Reshaping a minibinder for profilin

The target is profilin from a grass of the PACMAD clade.

Target sequence: MSWQTYVDEHLLCAIDGQRLTAAAILGHDGAVWAQSDAFPQVKPEEISAIMNDFSEPGSLAPTGLYLGGTKYMVIQGEPGAVIRGKKGPGGVTIMKTNLSIIIGIYEEPMTPGQCNMVVERLGDYLVEQGF

Starting minibinder, 69 residues: RRLGREAGELPELDFLVFRRRYRAAGPTSVEAFRPAFRAFLEEFYGPEFAAEIFRKHPGMYREYWERLQ

Predicted starting complex, target first:
């Protein structure tokens, strides 16, 4: 299965009638393995800050989480594994695997929990597979 | 293959998320696990979809309970 198939069929799939707005799978260095058409152009410093928070949990909270220049308020994540952000009627879930990060961006009416489930179940699957 | 999104498919990937989230402080019996896992699926897919999963796979929760041990 290609990385683009993971994005197109497993991240952008419907969950209770809702879909992510945008999604991507990146290497830890920020290289794009696959992305949806609507996924923002992320900056190297944004990815570095995300990876730093996975290594030193809580480092993003004082400054915020940025993707493509968009700022998200950091909310309760899972230290070393999942970073979650909120912005108005939308938000983002980022899950770290052994080799990648999986990013899902949603807007209402999709709920944060639905976004988390879509991203996290693929992430847990990839970790189980050694990626 | 889709990640457990048809009701006829086993909720394997959903179980992996459940297991990771509850590994430190989850249900302590199979009798507690069954309704907890049902409620977990309901939160994301709604009560009707979760009910259909349990109807099509009535014994799967016992196998998942064993994997939590």
């Amino acid at each position: 299965m290609s990385w683009q198939t993971y994005v197109d069929e497993h991240l952008l799939c419907a969950i209770d009638g809702q879909r992510l707005t945008a999604a991507a799978i990146l290497g830890h260095d920020g290289a794009v393995w696959a992305q949806s058409d609507a996924f923002p152009q992320v900056k190297p410093e944004e990815i570095s800050a995300i990876m730093n928070d996975f290594s030193e949990p809580g480092s993003l909270a004082p400054t915020g989480l940025y993707l493509g220049g968009t700022k998200y308020m950091v909310i309760q994540g899972e230290p070393g594994a999942v970073i979650r952000g909120k912005k108005g009627p939308g938000g983002v879930t980022i899950m770290k695997t052994n080799l990648s990060i999986i990013i899902g961006i949603y807007e209402e009416p999709m709920t944060p929990g639905q976004c988390n489930m879509v991203v996290e179940r693929l992430g847990d699957y990839l970790v189980e597979q050694g990626f | 293959r889709r990640l457990g999104r048809e009701a006829g498919e086993l909720p394997e990937l959903d179980f992996l998320v459940f297991r990771r989230r509850y590994r430190a402080a989850g249900p302590t019996s199979v009798e507690a696990f069954r309704p907890a896992f049902r409620a977990f699926l309901e939160e994301f897919y709604g009560p009707e979809f979760a009910a259909e999963i349990f109807r099509k796979h009535p014994g799967m929760y016992r196998e998942y309970w064993e994997r939590l041990q």

All structures and binding outcomes here are computational predictions, and none has been measured.

What happens with L3Y, in a loop near the binder's N-terminus? Predicted affinity increases. Leu3 lies against the target's His10 and Leu122, with a backbone hydrogen bond to His10. Tyr3 instead rests on the target's Ile15 and Asp16 and makes backbone hydrogen bonds with Ala14 and Arg121, while binder Tyr45 loses touch with Ile15. The larger aromatic side chain may settle the loop into a more favorable position. This mutant becomes the working design.

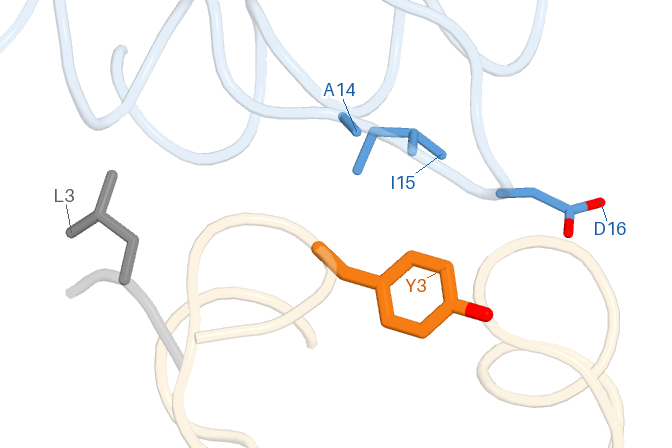
L3Y, with the old side chain in gray, the new one in orange, and target residues Ala14, Ile15 and Asp16 in blue. These views use one predicted model apiece and draw its polar contacts as dashes; the description keeps to bonds found in a majority of the models.

How does R2N fare, next door in the same loop? Predicted binding is weaker. Neither Arg2 nor Asn2 keeps a steady hold on the target, so although the substitution removes a positive charge, the contacts do not explain the decline. The working design is unchanged.

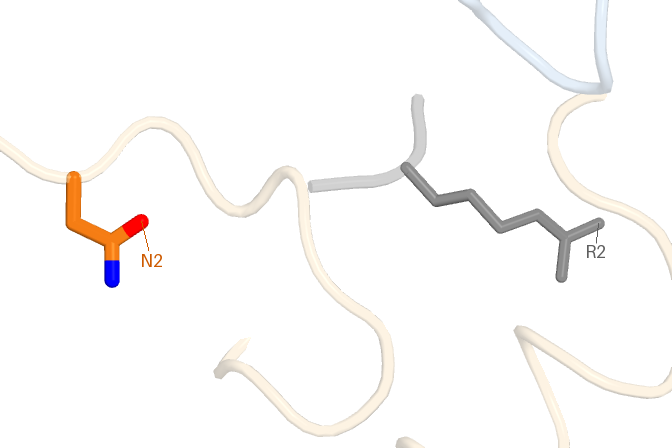
R2N, with no target residue near enough to be drawn.

What does A36F do in the binder's second helix? It is predicted to boost binding. Neither Ala36 nor Phe36 has a lasting target contact, but the interface changes elsewhere. Binder Asp14 and Arg21 gain salt bridges to the target's Arg121 and Glu78, respectively, and binder Glu43 settles against target Gly113. Meanwhile, binder Tyr3 loses its packing with target Asp16 and its hydrogen bond to Arg121, and binder Val17 parts from target Met117. The bulky ring may act indirectly, by adjusting how the binder's helices sit together. A36F joins L3Y in the working design.

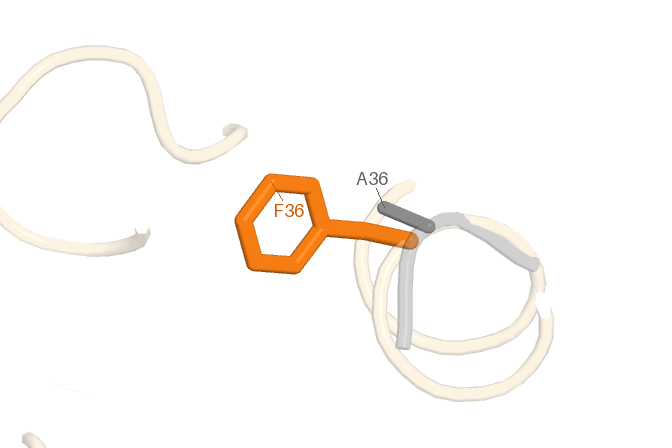
A36F, with no target residue within drawing distance.

What comes of R19E, a charge reversal in the binder's first helix? Predicted affinity is much lower. Arg19 forms a salt bridge with Glu128 on a target helix, whereas Glu19 finds no steady partner. The binder also shifts, and its Leu16 comes away from the target's Asp124 and Glu128. Losing the salt bridge is the likely cause, perhaps compounded by repulsion between the glutamates. Arg19 stays.

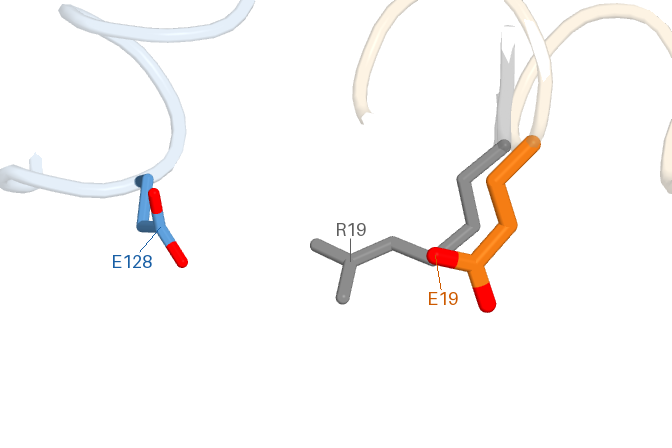
R19E, shown with target residue Glu128.

And R19Y, an uncharged aromatic at the same position? This is predicted to diminish binding sharply. The binder can no longer be placed reliably on the target, so the contacts of Tyr19 are unknown. Since both an acidic and a neutral replacement fare badly, repulsion alone is an unlikely explanation, and the attraction between binder Arg19 and target Glu128 appears valuable in itself. The mutant is set aside.

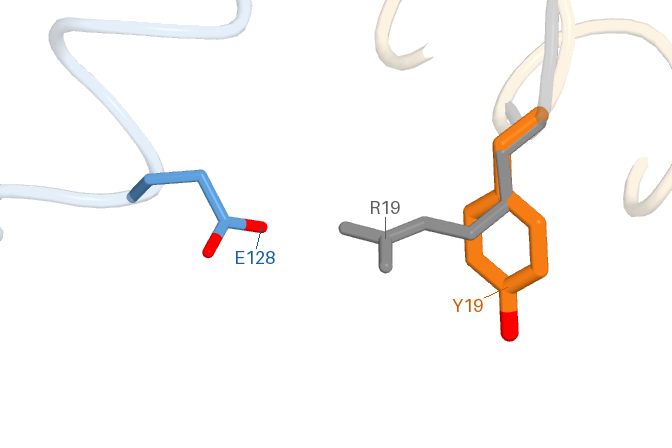
R19Y overlaid on the earlier design's pose, with target residue Glu128.

How does the binder respond to F44L in its second helix? Predicted affinity decreases. Phe44 covers the target's Asn116 and Met117, while Leu44 reaches only Met117. Binder Val17 and Phe40 pick up contacts with that methionine, but these apparently do not compensate. A broad, flat ring probably fits this stretch of target helix better than a smaller, branched side chain. The working design keeps Phe44.

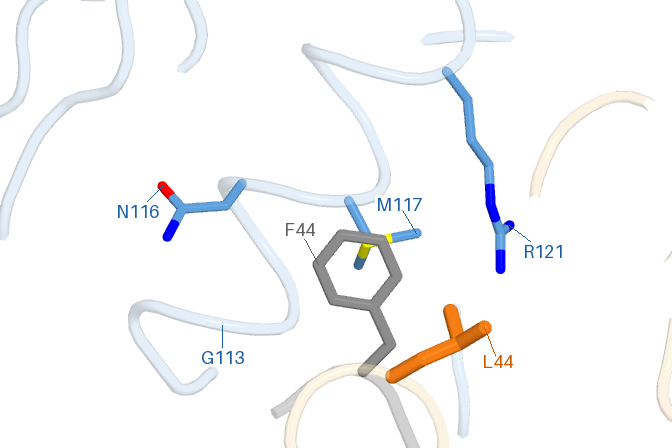
F44L among target residues Gly113, Asn116, Met117 and Arg121.

What about L13R, in the first helix? Predicted binding is far weaker. Leu13 nestles against the target's Arg121 and Tyr125, where it can meet the hydrocarbon stem of the arginine and the ring of the tyrosine. The mutant has no dependable bound structure. A charged side chain plausibly spoils this nonpolar fit, and a positive one may also repel Arg121. Leu13 is retained.

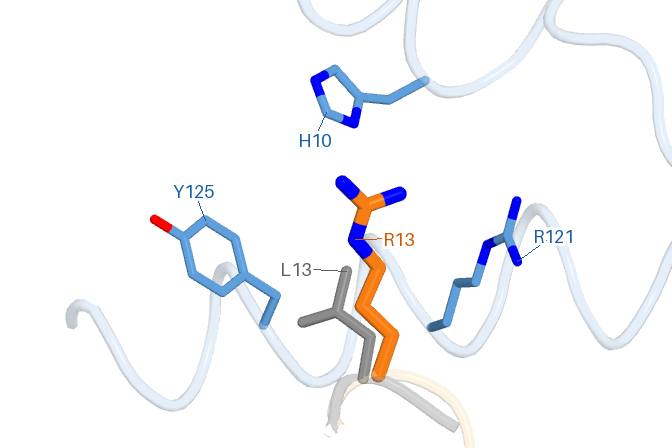
L13R superimposed on the earlier pose, with target residues His10, Arg121 and Tyr125.

What is the effect of D14A+G26R, which alters the first helix and the loop after it? The pair is predicted to be strongly deleterious. In the working design, Asp14 makes a salt bridge with target Arg121, and Gly26 has no regular contact with profilin. The mutant's placement is uncertain. The missing salt bridge is a natural suspect, but replacing a flexible loop glycine could also matter, and this mutant alone cannot separate the two. Neither substitution is kept.

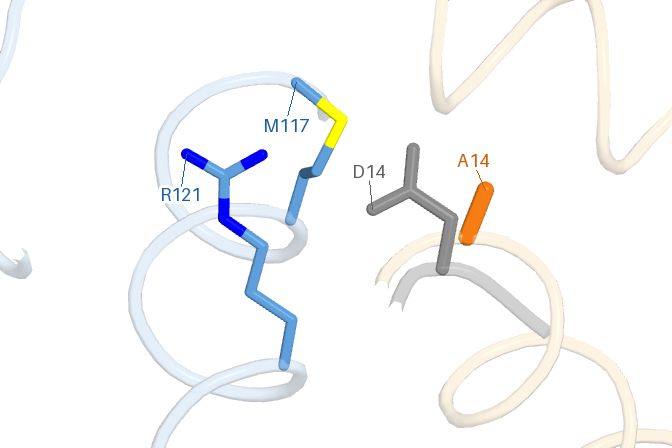
D14A from the double mutant, laid onto the earlier pose with target residues Met117 and Arg121.

Where does R20Y, in the first helix, take the design? Predicted affinity falls steeply. Arg20 forms salt bridges with the target's Glu78, Glu120 and Asp124 and also leans on Met95. Arginine suits such an acidic cluster because its long stem ends in a broad, positive group that donates hydrogen bonds in several directions. Neutral tyrosine probably cannot fill that role, and no convincing complex emerges with it. Arg20 remains.

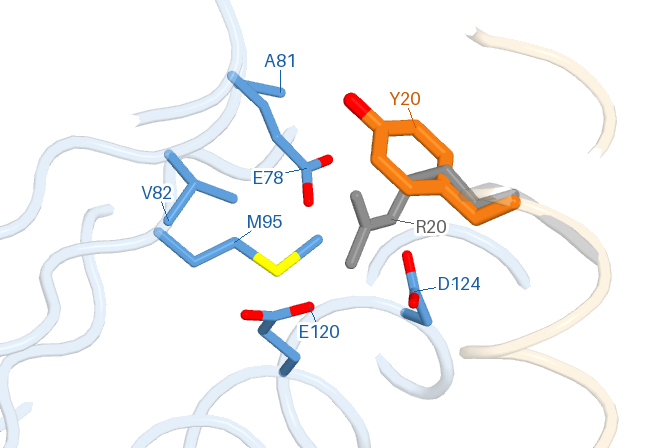
R20Y on the earlier pose, with target residues Glu78, Ala81, Val82, Met95, Glu120 and Asp124.

How does V17N+Y45M do, with one substitution in each of the first two helices? It is predicted to diminish binding greatly. Binder Val17 sits against the target's Glu120 and Arg121, and binder Tyr45 against Met117. The mutant's binding position is unresolved. Asparagine puts a polar amide where valine offers a compact nonpolar surface, and methionine trades a ring for a flexible chain. Either or both could be responsible, and the pair is dropped.

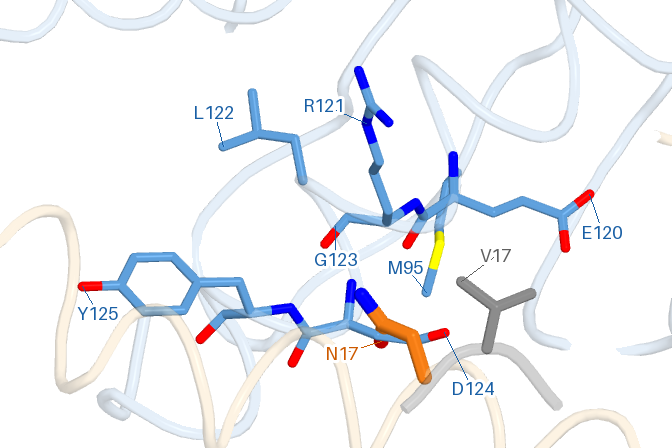
V17N from the double mutant, overlaid on the earlier pose with target residues including Met95, Glu120, Arg121 and Asp124.

What if the first helix takes an acidic residue through L13D? Predicted affinity is far lower. Aspartate might seem a partner for target Arg121, but it is short and lacks the nonpolar surface that Leu13 presents to Arg121 and Tyr125. No trustworthy bound arrangement is found. With both charges faring poorly here, hydrophobic packing looks like the job of this position, and leucine stays.

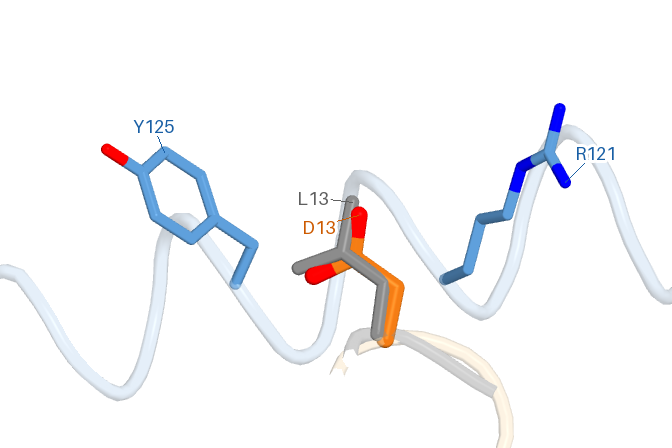
L13D placed on the earlier pose, beside target residues Arg121 and Tyr125.

What does D14A do on its own? Predicted binding is much weaker. Alanine cannot reproduce the salt bridge from binder Asp14 to target Arg121, and the binder's position again becomes uncertain. This substitution is therefore enough to cause a loss like that of D14A+G26R, although the effect of G26R alone remains unknown. The working design holds on to Asp14.

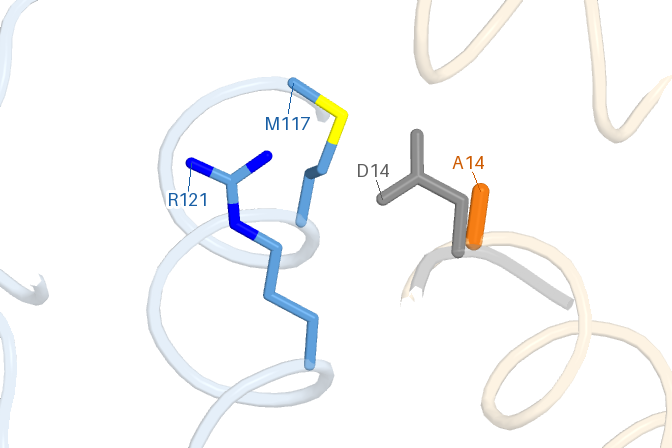
The single substitution D14A on the earlier pose, with target residues Met117 and Arg121.

How does E43S play out in the second helix? Predicted affinity decreases substantially. Glu43 lies over the target's Gly113 and hydrogen bonds to Asn116, whereas Ser43 only grazes Gly113 and Gln114. Serine can form hydrogen bonds too, but it is probably too short to reach the asparagine or to cover the surface left open by glycine. Glu43 is kept.

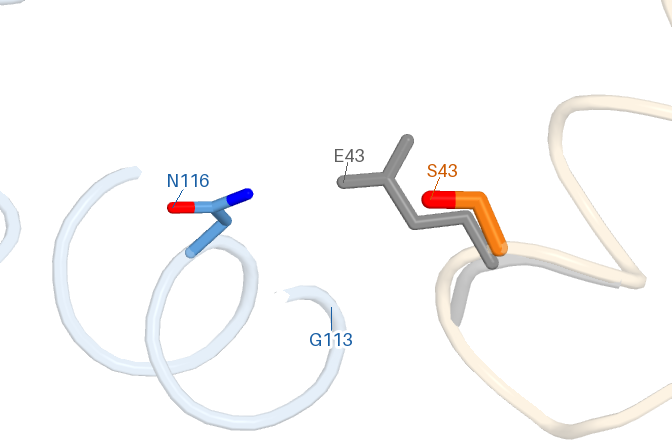
E43S, shown with target residues Gly113 and Asn116.

What follows from R2N+A24R, which pairs the earlier loop substitution with one late in the first helix? Predicted affinity is higher. Position 2 still has no stable target contact. Ala24 has none either, but Arg24 forms a salt bridge with target Glu78 and a hydrogen bond to the backbone of Pro79, while binder Leu16 loses contact with target Glu128. A long, positive side chain suits this target loop, though the gain cannot be assigned to either substitution from the pair alone. Both enter the working design.

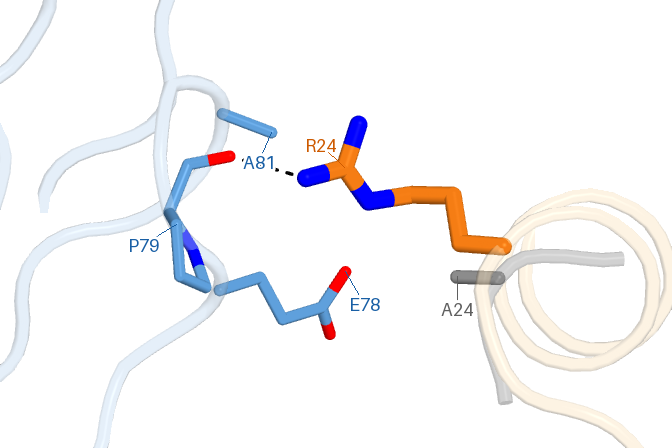
A24R, shown with target residues Glu78, Pro79 and Ala81.

What happens when Y3L restores the starting residue in the N-terminal loop? The change is predicted to be neutral. At this stage Tyr3 touches target Asp16 and hydrogen bonds to it. Leu3 has no persistent contact, while binder Leu16 regains target Glu128. The early advantage of tyrosine thus seems to depend on the rest of the sequence. With no clear gain from reverting, the working design keeps Tyr3.

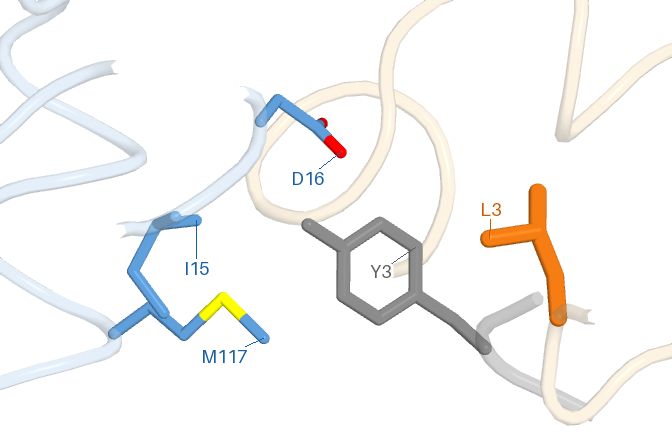
Y3L, shown with target residues Ile15, Asp16 and Met117.

And when R24A returns the first helix to its starting sequence? Predicted affinity is about the same. Ala24 gives up the links to target Glu78 and Pro79. Elsewhere, binder Leu13 loses target Arg121, and binder Leu16 exchanges target Tyr125 for Glu128. The attractive-looking contacts of Arg24 therefore appear dispensable. Since R2N alone is predicted to be deleterious in an earlier background, the contacts leave the benefit of the pair unexplained. Arg24 stays in the working design.

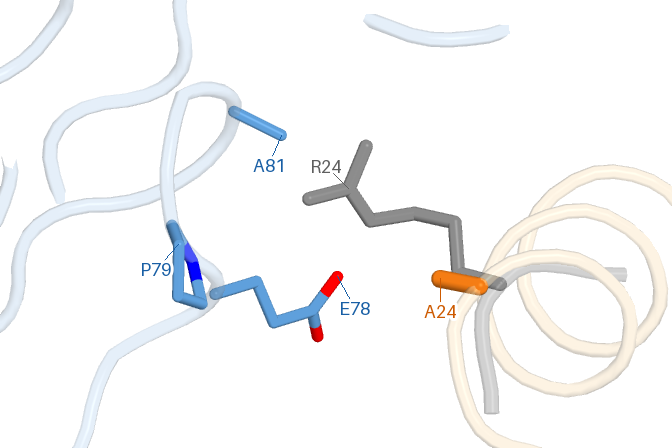
R24A, shown with target residues Glu78, Pro79 and Ala81.

What does L16S bring to the first helix? Predicted binding becomes far weaker. Leu16 rests against Asp124 and Tyr125 on the target helix, and with serine the complex cannot be modelled with confidence. A small, polar side chain probably leaves a gap in the nonpolar patch that Leu16 forms with its binder neighbors Leu13 and Val17. The substitution is not carried forward.

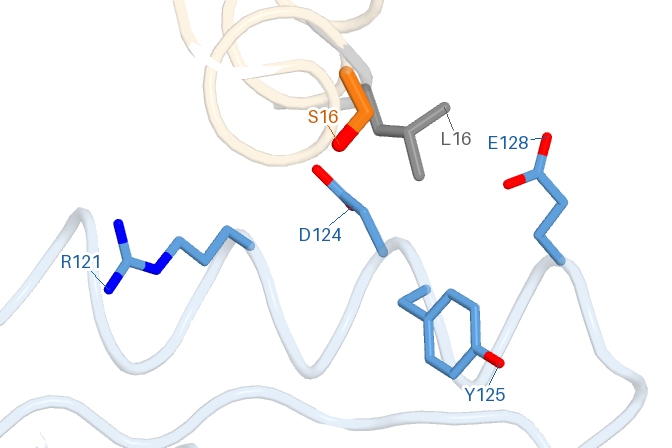
L16S among target residues Arg121, Asp124, Tyr125 and Glu128.

How does R20Y fare now that the working design includes R2N+A24R? Once more, predicted affinity is much lower. Arg20 still bridges to the target's Glu78, Glu120 and Asp124, and the tyrosine mutant again lacks a reliable binding position. Binder Arg24 also reaches Glu78, but this extra positive charge nearby apparently cannot stand in for Arg20. The working design is left as it is.

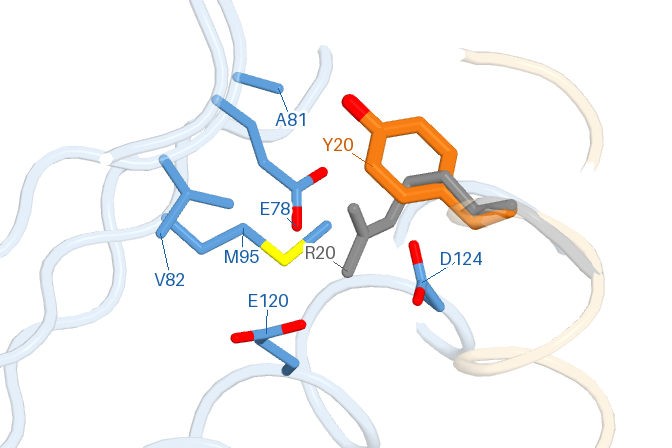
R20Y in the newer background, overlaid on the earlier pose with target residues Glu78, Ala81, Val82, Met95, Glu120 and Asp124.

What about R20I, a branched aliphatic residue in the same place? It is predicted to be highly deleterious. Isoleucine could in principle preserve the nonpolar contact that Arg20 has with target Met95, but it offers no charge to the surrounding acids, and no credible complex results. Together with R20Y, this suggests that the site needs positive charge and reach more than bulk. Arg20 is retained.

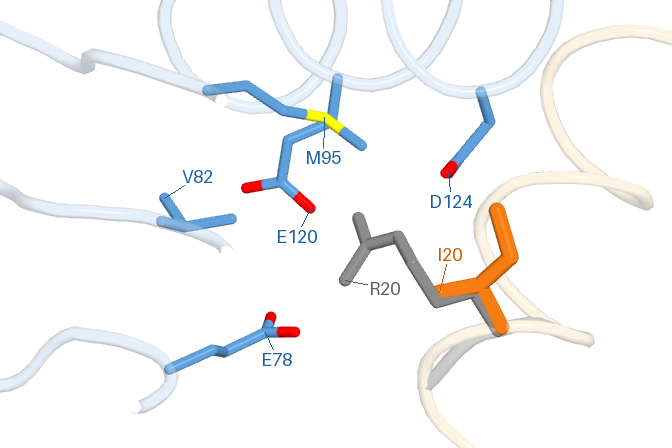
R20I on the earlier pose, with target residues Glu78, Val82, Met95, Glu120 and Asp124.

The best design overall is R2N+L3Y+A24R+A36F. Its predicted binding is far stronger than that of the starting minibinder, and its interface is modelled with confidence.

Final sequence: RNYGREAGELPELDFLVFRRRYRRAGPTSVEAFRPFFRAFLEEFYGPEFAAEIFRKHPGMYREYWERLQ

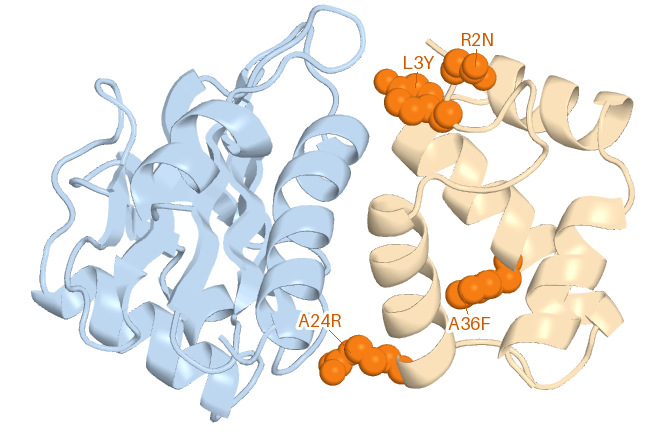
The whole final complex, with profilin in pale blue, the binder in pale orange and the side chains that differ from the start as orange spheres.

For this profilin, the predictions favor a binder whose first helix matches the target's charges. Binder Arg20 faces the acidic cluster of Glu78, Glu120 and Asp124, binder Arg19 pairs with Glu128, and binder Asp14 pairs with Arg121. Binder Arg21 also reaches the cluster, though it lies near the target's like-charged Arg84 and is never varied. Beside these charges, the predictions favor nonpolar side chains, with Leu13 and Leu16 against the target helix around Tyr125. Binder Val17 extends that patch, but is changed only as part of a pair.

On the binder's second helix, the predictions favor the long, polar Glu43 by target Gly113 and Asn116, and the aromatic Phe44 over Asn116 and Met117. Binder Phe36 is predicted to be beneficial without any steady target contact, while Tyr3 and Arg24 can each be reverted in the final design with little predicted change. The substitutions to avoid are those that remove or reverse the charges at binder positions 14, 19 and 20, put charged or small polar residues in place of the leucines at 13 and 16, or shrink the side chains at 43 and 44.